# Minibinder variants against a bacterial CSD domain-containing protein

Target, a bacterial CSD domain-containing protein: MAEERILGVVKWFDNSKGFGFIQRPGEDDVFVHYRAIRGDGYRTLKDGQTVDFQIIEGPKGFSAEDVGVIDAPIAPPQLMEANYPN

Starting binder: GREEARAEAVLPFARLPLAHFLRNGAKGEVRIPGTKTEVSAGALIHAMTYPLKDIRENVPEYRNSPEVAELLRRFQAL

A model of the two together, with the target as the first chain:
Amino acid sequence: MAEERILGVVKWFDNSKGFGFIQRPGEDDVFVHYRAIRGDGYRTLKDGQTVDFQIIEGPKGFSAEDVGVIDAPIAPPQLMEANYPN
Amino acid sequence: GREEARAEAVLPFARLPLAHFLRNGAKGEVRIPGTKTEVSAGALIHAMTYPLKDIRENVPEYRNSPEVAELLRRFQAL
Repeated sequence: MAEERILGVVKWFDNSKGFGFIQRPGEDDVFVHYRAIRGDGYRTLKDGQTVDFQIIEGPKGFSAEDVGVIDAPIAPPQLMEANYPN
Repeated sequence: GREEARAEAVLPFARLPLAHFLRNGAKGEVRIPGTKTEVSAGALIHAMTYPLKDIRENVPEYRNSPEVAELLRRFQAL
């Protein structure tokens, strides 16, 4: 089964329709439905968010499952040192 | 509720003549209607199929909708 976690960036997500796509460098786009987004409440994504997910290959293309938003600061990876407020 | 509102947002999008357009050989990427975003034709077909199945299965107002069944049939035939 697809237990591997894949990283991607939300290419487009329409909150009113409840679906969108995740882009991966050099790979086909991955469909995401709001029901696949991890969490409670109003499950939605925003364009440009980094996510991790499991990927399912179907006859028409790829779907994401168990999608989690990776909520990192916008700053470079060295957040703890680079972002001290002086 | 919220599920019905999503169905009402999806259906106008699904009613567009996308199945005919996609069947006639749009190659490479196609623009998602109403946006600047492009995805592969296969991804767009998938994006039309999955939400329609979800609506039919999980939104009581549409469970027996002949329209949802017909739209789903069109996209599944691609």

All structures and outcomes were computed, so statements about binding describe modelled interfaces that no experiment has tested.

## 1. p.Thr49Ile

The mutation p.Thr49Ile, in the binder's second helix, was predicted to be beneficial. Threonine had made no lasting contact with the target, whereas isoleucine lay against target Lys60, probably using its nonpolar bulk to cover the lysine's hydrocarbon stem. Binder Val39, His46 and Met48 gained contacts with target Lys11, Gly61 and Phe19, respectively, while binder Leu78 lost its backbone hydrogen bond to Lys60. This variant became the template, the leading design on which later mutations were made and judged.

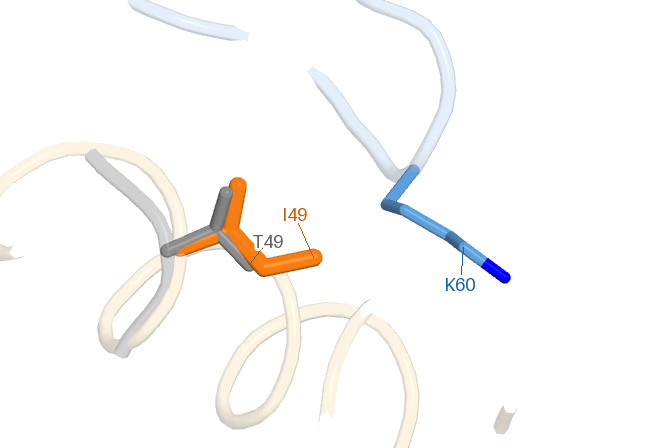
The p.Thr49Ile site beside target Lys60, with the old side chain in gray, the new one in orange and the target in blue. Throughout, dashed lines are the polar contacts of just the one model drawn; only those that persist from model to model count as bonds in the text.

## 2. p.Pro51Thr

In the same helix, p.Pro51Thr was predicted to be beneficial. Proline had rested on target Phe19, Phe31 and His33, while threonine only grazed these residues and Lys17. The looser contact did not explain the gain, which may have come from removing a proline that interrupted the helix's backbone hydrogen bonding. The template took on Thr51.

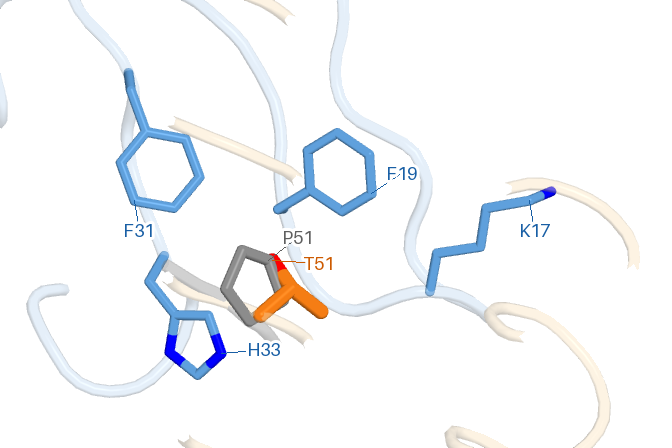
The p.Pro51Thr site with target Lys17, Phe19, Phe31 and His33.

## 3. p.Arg6Tyr

For p.Arg6Tyr, in the first helix, the predicted effect was neutral. Tyrosine kept arginine's contacts with target Lys17 and Tyr34, reached Gly18 and formed a hydrogen bond to His33. These additions brought no net benefit, and Arg6 was retained.

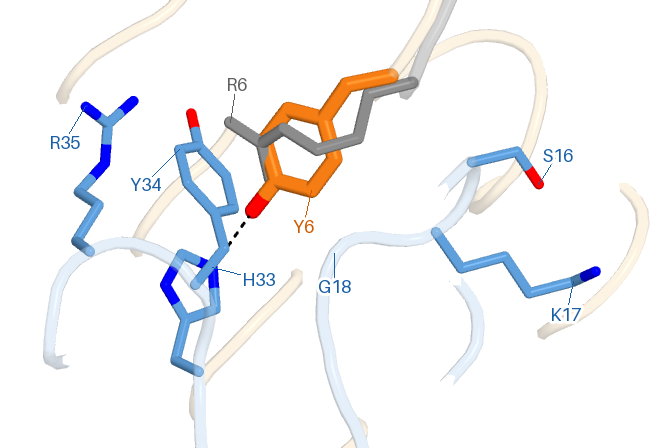
The p.Arg6Tyr site with target residues including Lys17, Gly18, His33 and Tyr34.

## 4. p.Ala47Ile and p.Asn58His

Combining p.Ala47Ile and p.Asn58His, both in the second helix, was predicted to be deleterious. Alanine had nestled among target Phe19, Phe21 and Phe31, but isoleucine lost Phe19. His58 preserved asparagine's contact with target Arg35 and added a hydrogen bond to it. Further away, binder Glu3 lost its hydrogen bond to target Tyr34. A branched side chain may have fitted the aromatic cluster poorly, although neither mutation was tested alone. Both were discarded.

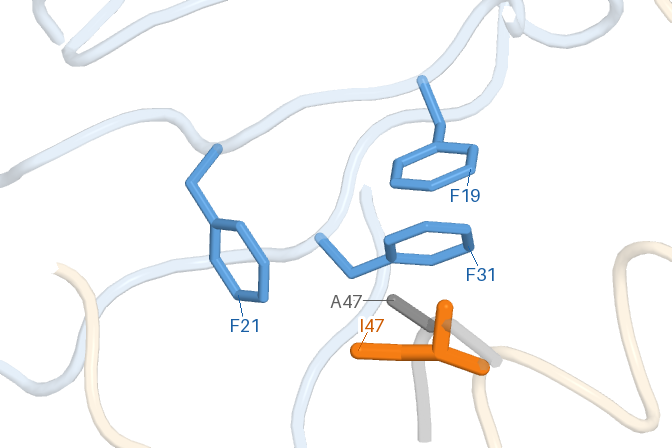
The p.Ala47Ile site with target Phe19, Phe21 and Phe31.

## 5. p.Arg2Phe and p.Thr37Val

A variant carrying p.Arg2Phe in the first helix and p.Thr37Val in a loop was predicted to be neutral. Phe2 remained against target Tyr42 and also met Tyr34. Valine, similar in shape to threonine, kept the contacts with target Lys11 and Trp12, suggesting that the hydroxyl was dispensable, though opposing effects could have cancelled. The template was unchanged.

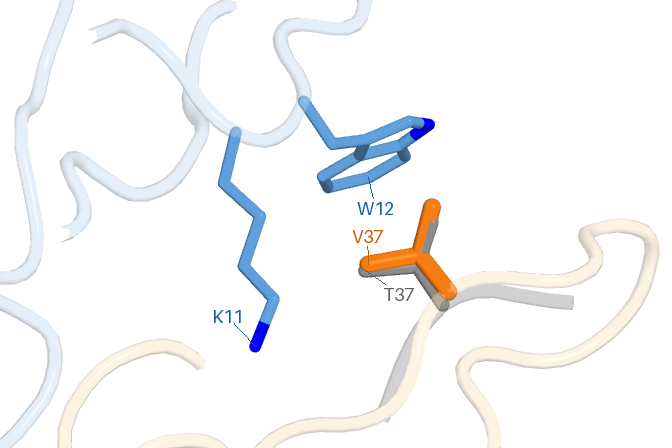
The p.Thr37Val site with target Lys11 and Trp12.

## 6. p.Arg6Leu

The first-helix mutation p.Arg6Leu had a neutral predicted effect. Leucine held on to target Lys17 and Tyr34 and extended to Ser16 and Gly18. Binder Arg2 gained contacts with target Tyr34 and the Arg43 backbone, but the hydrogen bond from binder Glu3 to Tyr34 was lost, as was the contact of binder Phe13 with target Phe19. Position 6 thus seemed to tolerate quite different side chains, and arginine stayed.

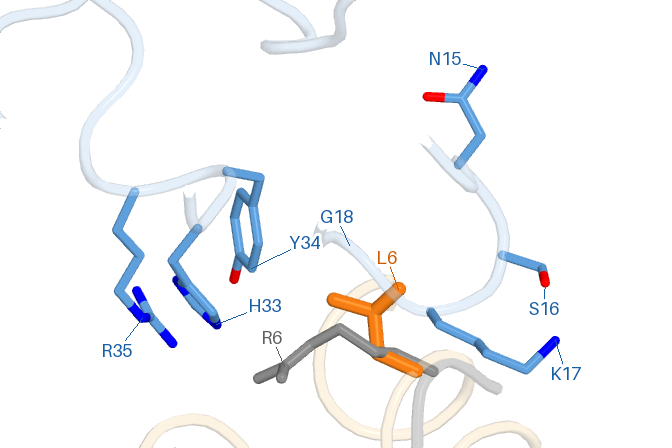
The p.Arg6Leu site with target residues including Ser16, Lys17, Gly18 and Tyr34.

## 7. p.Arg2Lys and p.Ile32Met

Together, p.Arg2Lys and the loop mutation p.Ile32Met were predicted to be deleterious. Lysine preserved both the positive charge and the contact with target Tyr42. Ile32 had bridged target Trp12 and Phe21, whereas the more flexible methionine reached only Trp12. Losing Phe21 was a plausible cause, but the pairing left this uncertain, and binder Glu3 also lost its hydrogen bond to target Tyr34. Neither mutation was kept.

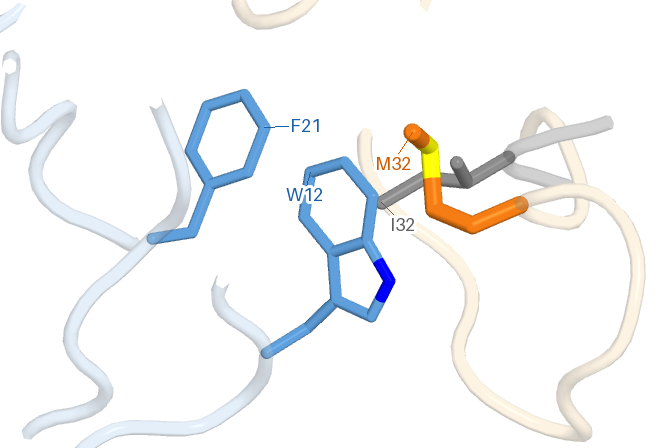
The p.Ile32Met site with target Trp12 and Phe21.

## 8. p.Leu44Met and p.Thr51Val

The second-helix pair p.Leu44Met and p.Thr51Val was predicted to be beneficial. Valine sat firmly against target Phe19 and Phe31, which threonine had only brushed, while Met44 made less contact with target Phe21 than leucine had. Target Trp12 gained binder Phe13 as a partner but lost binder Thr35 and Thr37. Exchanging a hydroxyl for a methyl group beside aromatic rings could account for the gain, although the contribution of Met44 was not separated. Both mutations entered the template.

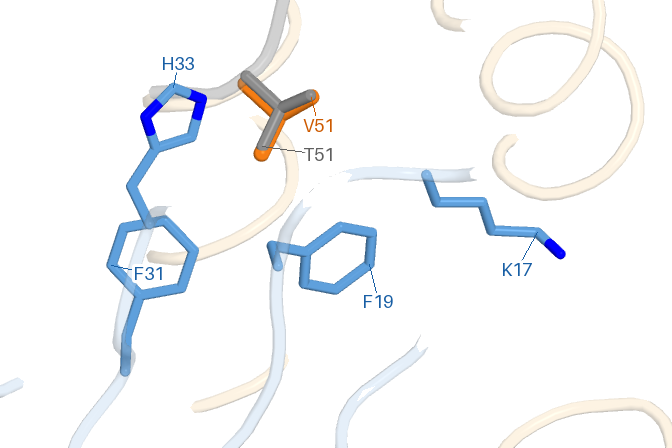
The p.Thr51Val site with target Lys17, Phe19, Phe31 and His33.

## 9. p.Met44Phe

Introducing p.Met44Phe into the second helix was predicted to be deleterious. Like methionine, phenylalanine made only marginal contact with target Phe21, so the contacts offered no explanation. The rigid ring may have been harder to accommodate within the binder itself. Met44 remained.

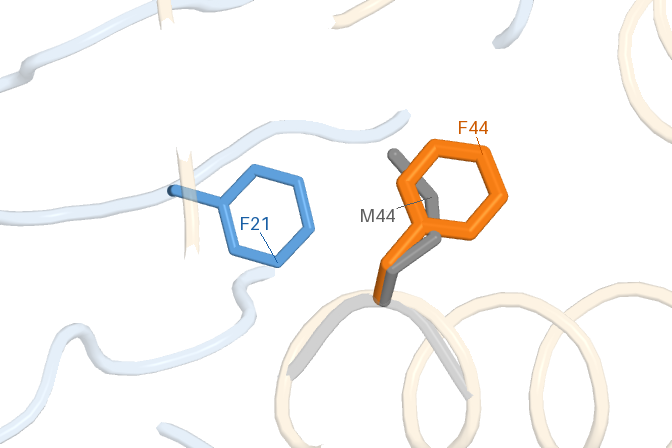
The p.Met44Phe site with target Phe21.

## 10. p.Val51Ile

The prediction for p.Val51Ile was neutral. Isoleucine met the same target rings as valine, Phe19 and Phe31. Binder Thr35 regained target Trp12, while binder Phe13 lost it and binder Ala47 lost Phe19. Either branched nonpolar residue appeared to suit this helical site, and the template kept valine.

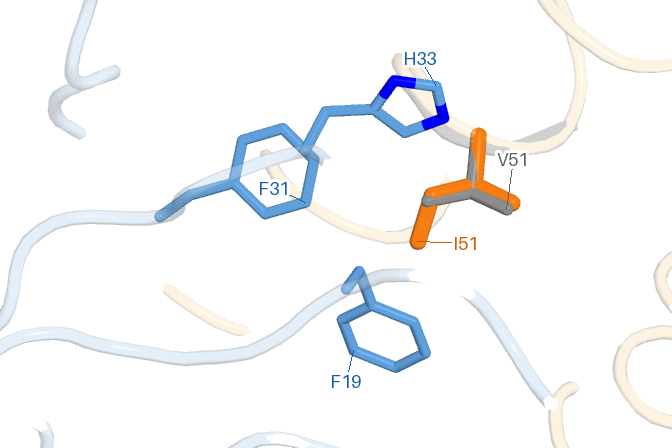
The p.Val51Ile site with target Phe19, Phe31 and His33.

## 11. p.Ile45Thr

Also in the second helix, p.Ile45Thr was predicted to be neutral. The smaller, more polar threonine still lay against target Lys60, suggesting that this contact did not need the full bulk of isoleucine. The mutation was not carried forward.

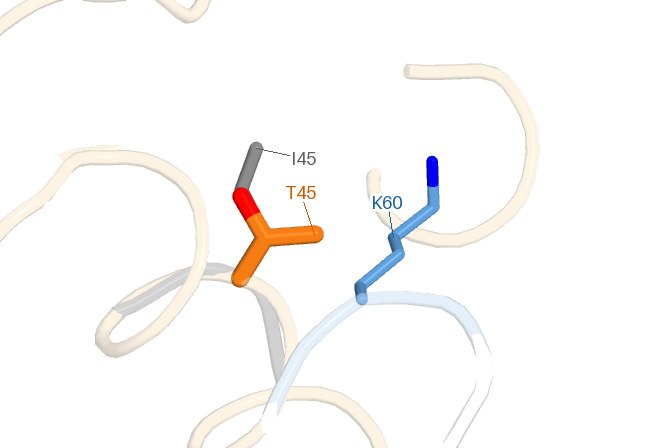
The p.Ile45Thr site with target Lys60.

## 12. p.Ile32Pro

The loop mutation p.Ile32Pro was predicted to be strongly deleterious. Proline retained target Trp12 but lost Phe21, as methionine had. Binder Phe13 also parted from Trp12, while binder Thr35 moved onto it. Proline's short ring probably could not span the two aromatic residues, and its constrained backbone may have reshaped the loop. Ile32 was retained.

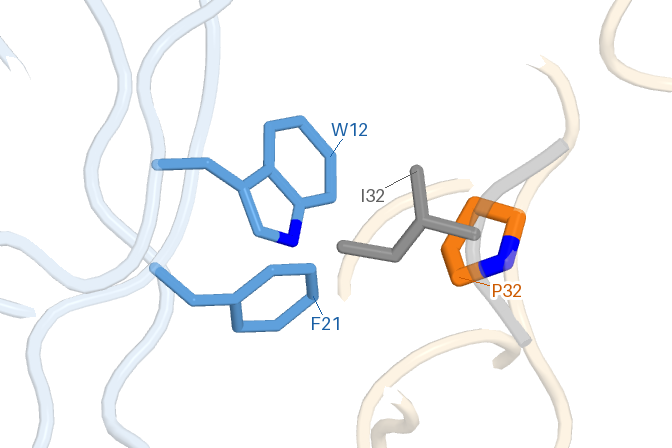
The p.Ile32Pro site with target Trp12 and Phe21.

## 13. p.Leu16Arg

With p.Leu16Arg, in the first helix, the predicted outcome was neutral. Neither residue engaged the target consistently, which probably explained why the added charge mattered little. The template stayed as it was.

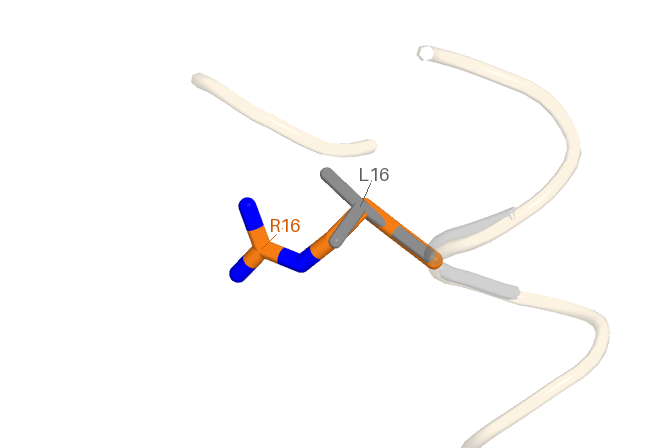
The p.Leu16Arg site, with no target residue near enough to be drawn.

## 14. p.Arg2Val and p.His46Ser

Pairing p.Arg2Val with the second-helix mutation p.His46Ser was predicted to be deleterious. Valine gave up arginine's hydrogen bond and side-chain contact with target Tyr42. His46 had lain against target Phe31, Lys60 and Gly61 and hydrogen-bonded to Ser63, whereas serine offered only a hydrogen bond to the Gly61 backbone. New contacts from binder Ala43 and Met44 to target Asp29 and Phe21, respectively, evidently did not compensate. Either shortened side chain could have been responsible, and both mutations were dropped.

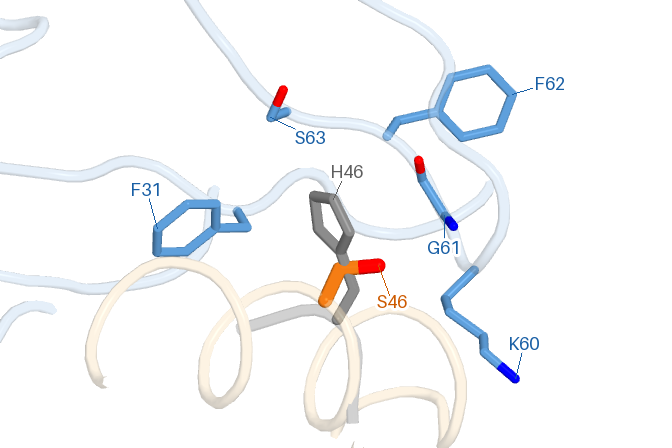
The p.His46Ser site with target Phe31, Lys60, Gly61, Phe62 and Ser63.

## 15. p.Ile32Phe

For p.Ile32Phe, the predicted effect was strongly deleterious. Phenylalanine maintained contact with neither target Trp12 nor Phe21. Binder Phe13 lost Trp12 and binder Glu3 lost its hydrogen bond to target Tyr34, although binder Arg6 formed hydrogen bonds to target Asn15. Every replacement at position 32 had forfeited Phe21, suggesting that isoleucine's shape mattered beyond its hydrophobicity. The template kept Ile32.

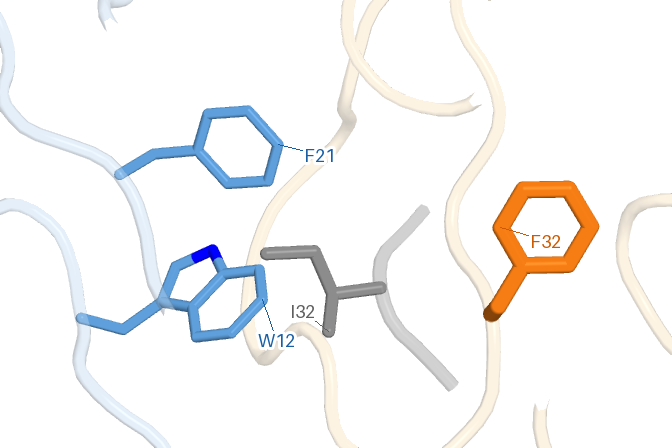
The p.Ile32Phe site with target Trp12 and Phe21.

## 16. p.Glu38Met

In the binder's second strand, p.Glu38Met was predicted to be neutral. The hydrogen bond to target Lys11 came from the binder's backbone and survived the mutation, so the side chain apparently contributed little. Glu38 was left in place.

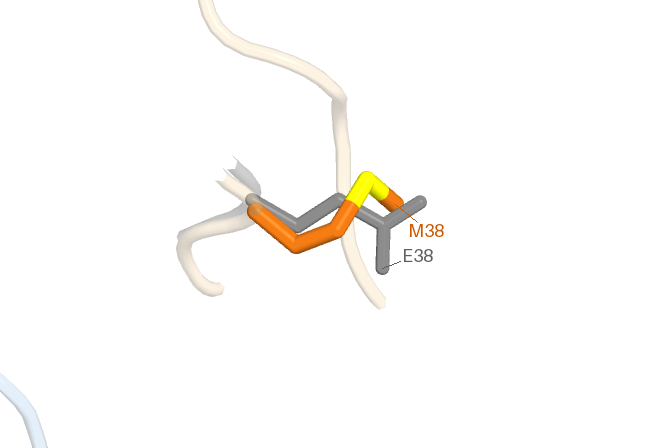
The p.Glu38Met site, with no target residue near enough to be drawn.

## 17. p.Thr37Ile and p.Ala47Phe

The combination of p.Thr37Ile and p.Ala47Phe was predicted to be strongly deleterious. In the loop, Ile37 kept target Lys11 and added Trp12. In the second helix, Phe47 met the same target residues as alanine, Phe19, Phe21 and Phe31, but neighbouring binder Met48 lost Phe19. The contacts alone did not explain so large a decline. A bulky ring may have crowded a site suited to a methyl group, although Ile37 could not be excluded as a cause. Neither mutation was adopted.

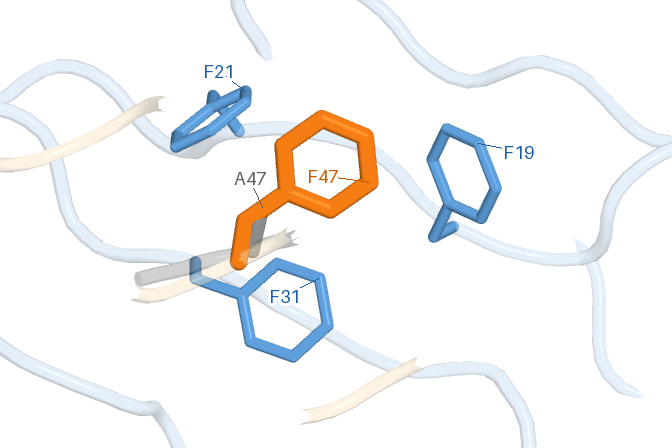
The p.Ala47Phe site with target Phe19, Phe21 and Phe31.

## Final design

Variant 8 was the best overall, differing from the start by p.Leu44Met, p.Thr49Ile and p.Pro51Val. It was predicted to be far better than the starting binder, and its interface was modelled with confidence.

Final binder: GREEARAEAVLPFARLPLAHFLRNGAKGEVRIPGTKTEVSAGAMIHAMIYVLKDIRENVPEYRNSPEVAELLRRFQAL

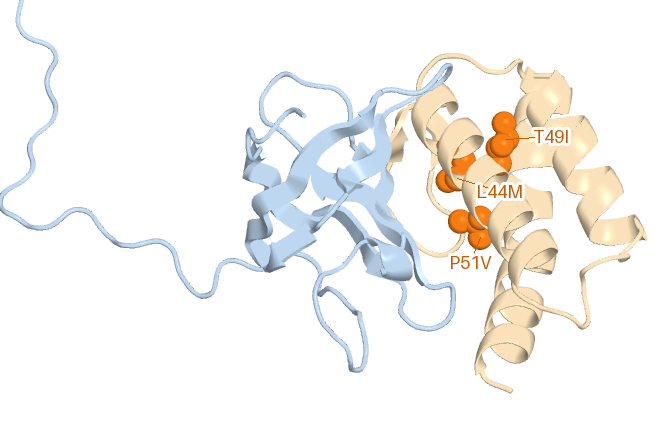
The final complex, with the target in pale blue, the binder in pale orange and the side chains that differ from the start as orange spheres.

## What the predictions favored

The predictions favored close-fitting nonpolar side chains over the target's aromatic surface of Trp12, Phe19, Phe21 and Phe31. The clearest preference was for isoleucine at binder position 32, bridging Trp12 and Phe21. Valine or isoleucine suited position 51, and a small alanine appeared to suit position 47, although its larger replacements were only tested alongside other mutations. Binder Phe13, Val39, Ala43, Met48 and Tyr50 completed this surface but were never varied. Isoleucine was favored over threonine at position 49, even though its contact with target Lys60 did not persist in the final model.

Polar contacts bordered this core. Binder His46 hydrogen-bonded to target Ser63 while resting on Phe31, binder Arg2 and Glu3 hydrogen-bonded to target Tyr42 and Tyr34, respectively, and binder Asp54 formed a salt bridge with target Arg35. Their individual contributions were not isolated. Binder positions 6, 16, 38 and 45 tolerated the replacements tried, without gain.

The predictions disfavored proline at binder positions 32 and 51 and phenylalanine at positions 32 and 44. With less certainty, they also argued against enlarging Ala47 or shortening Arg2 and His46 together. Added contacts and hydrophobic bulk were not enough in themselves, and the models appeared to favor side chains that matched the shape of the target's aromatic surface.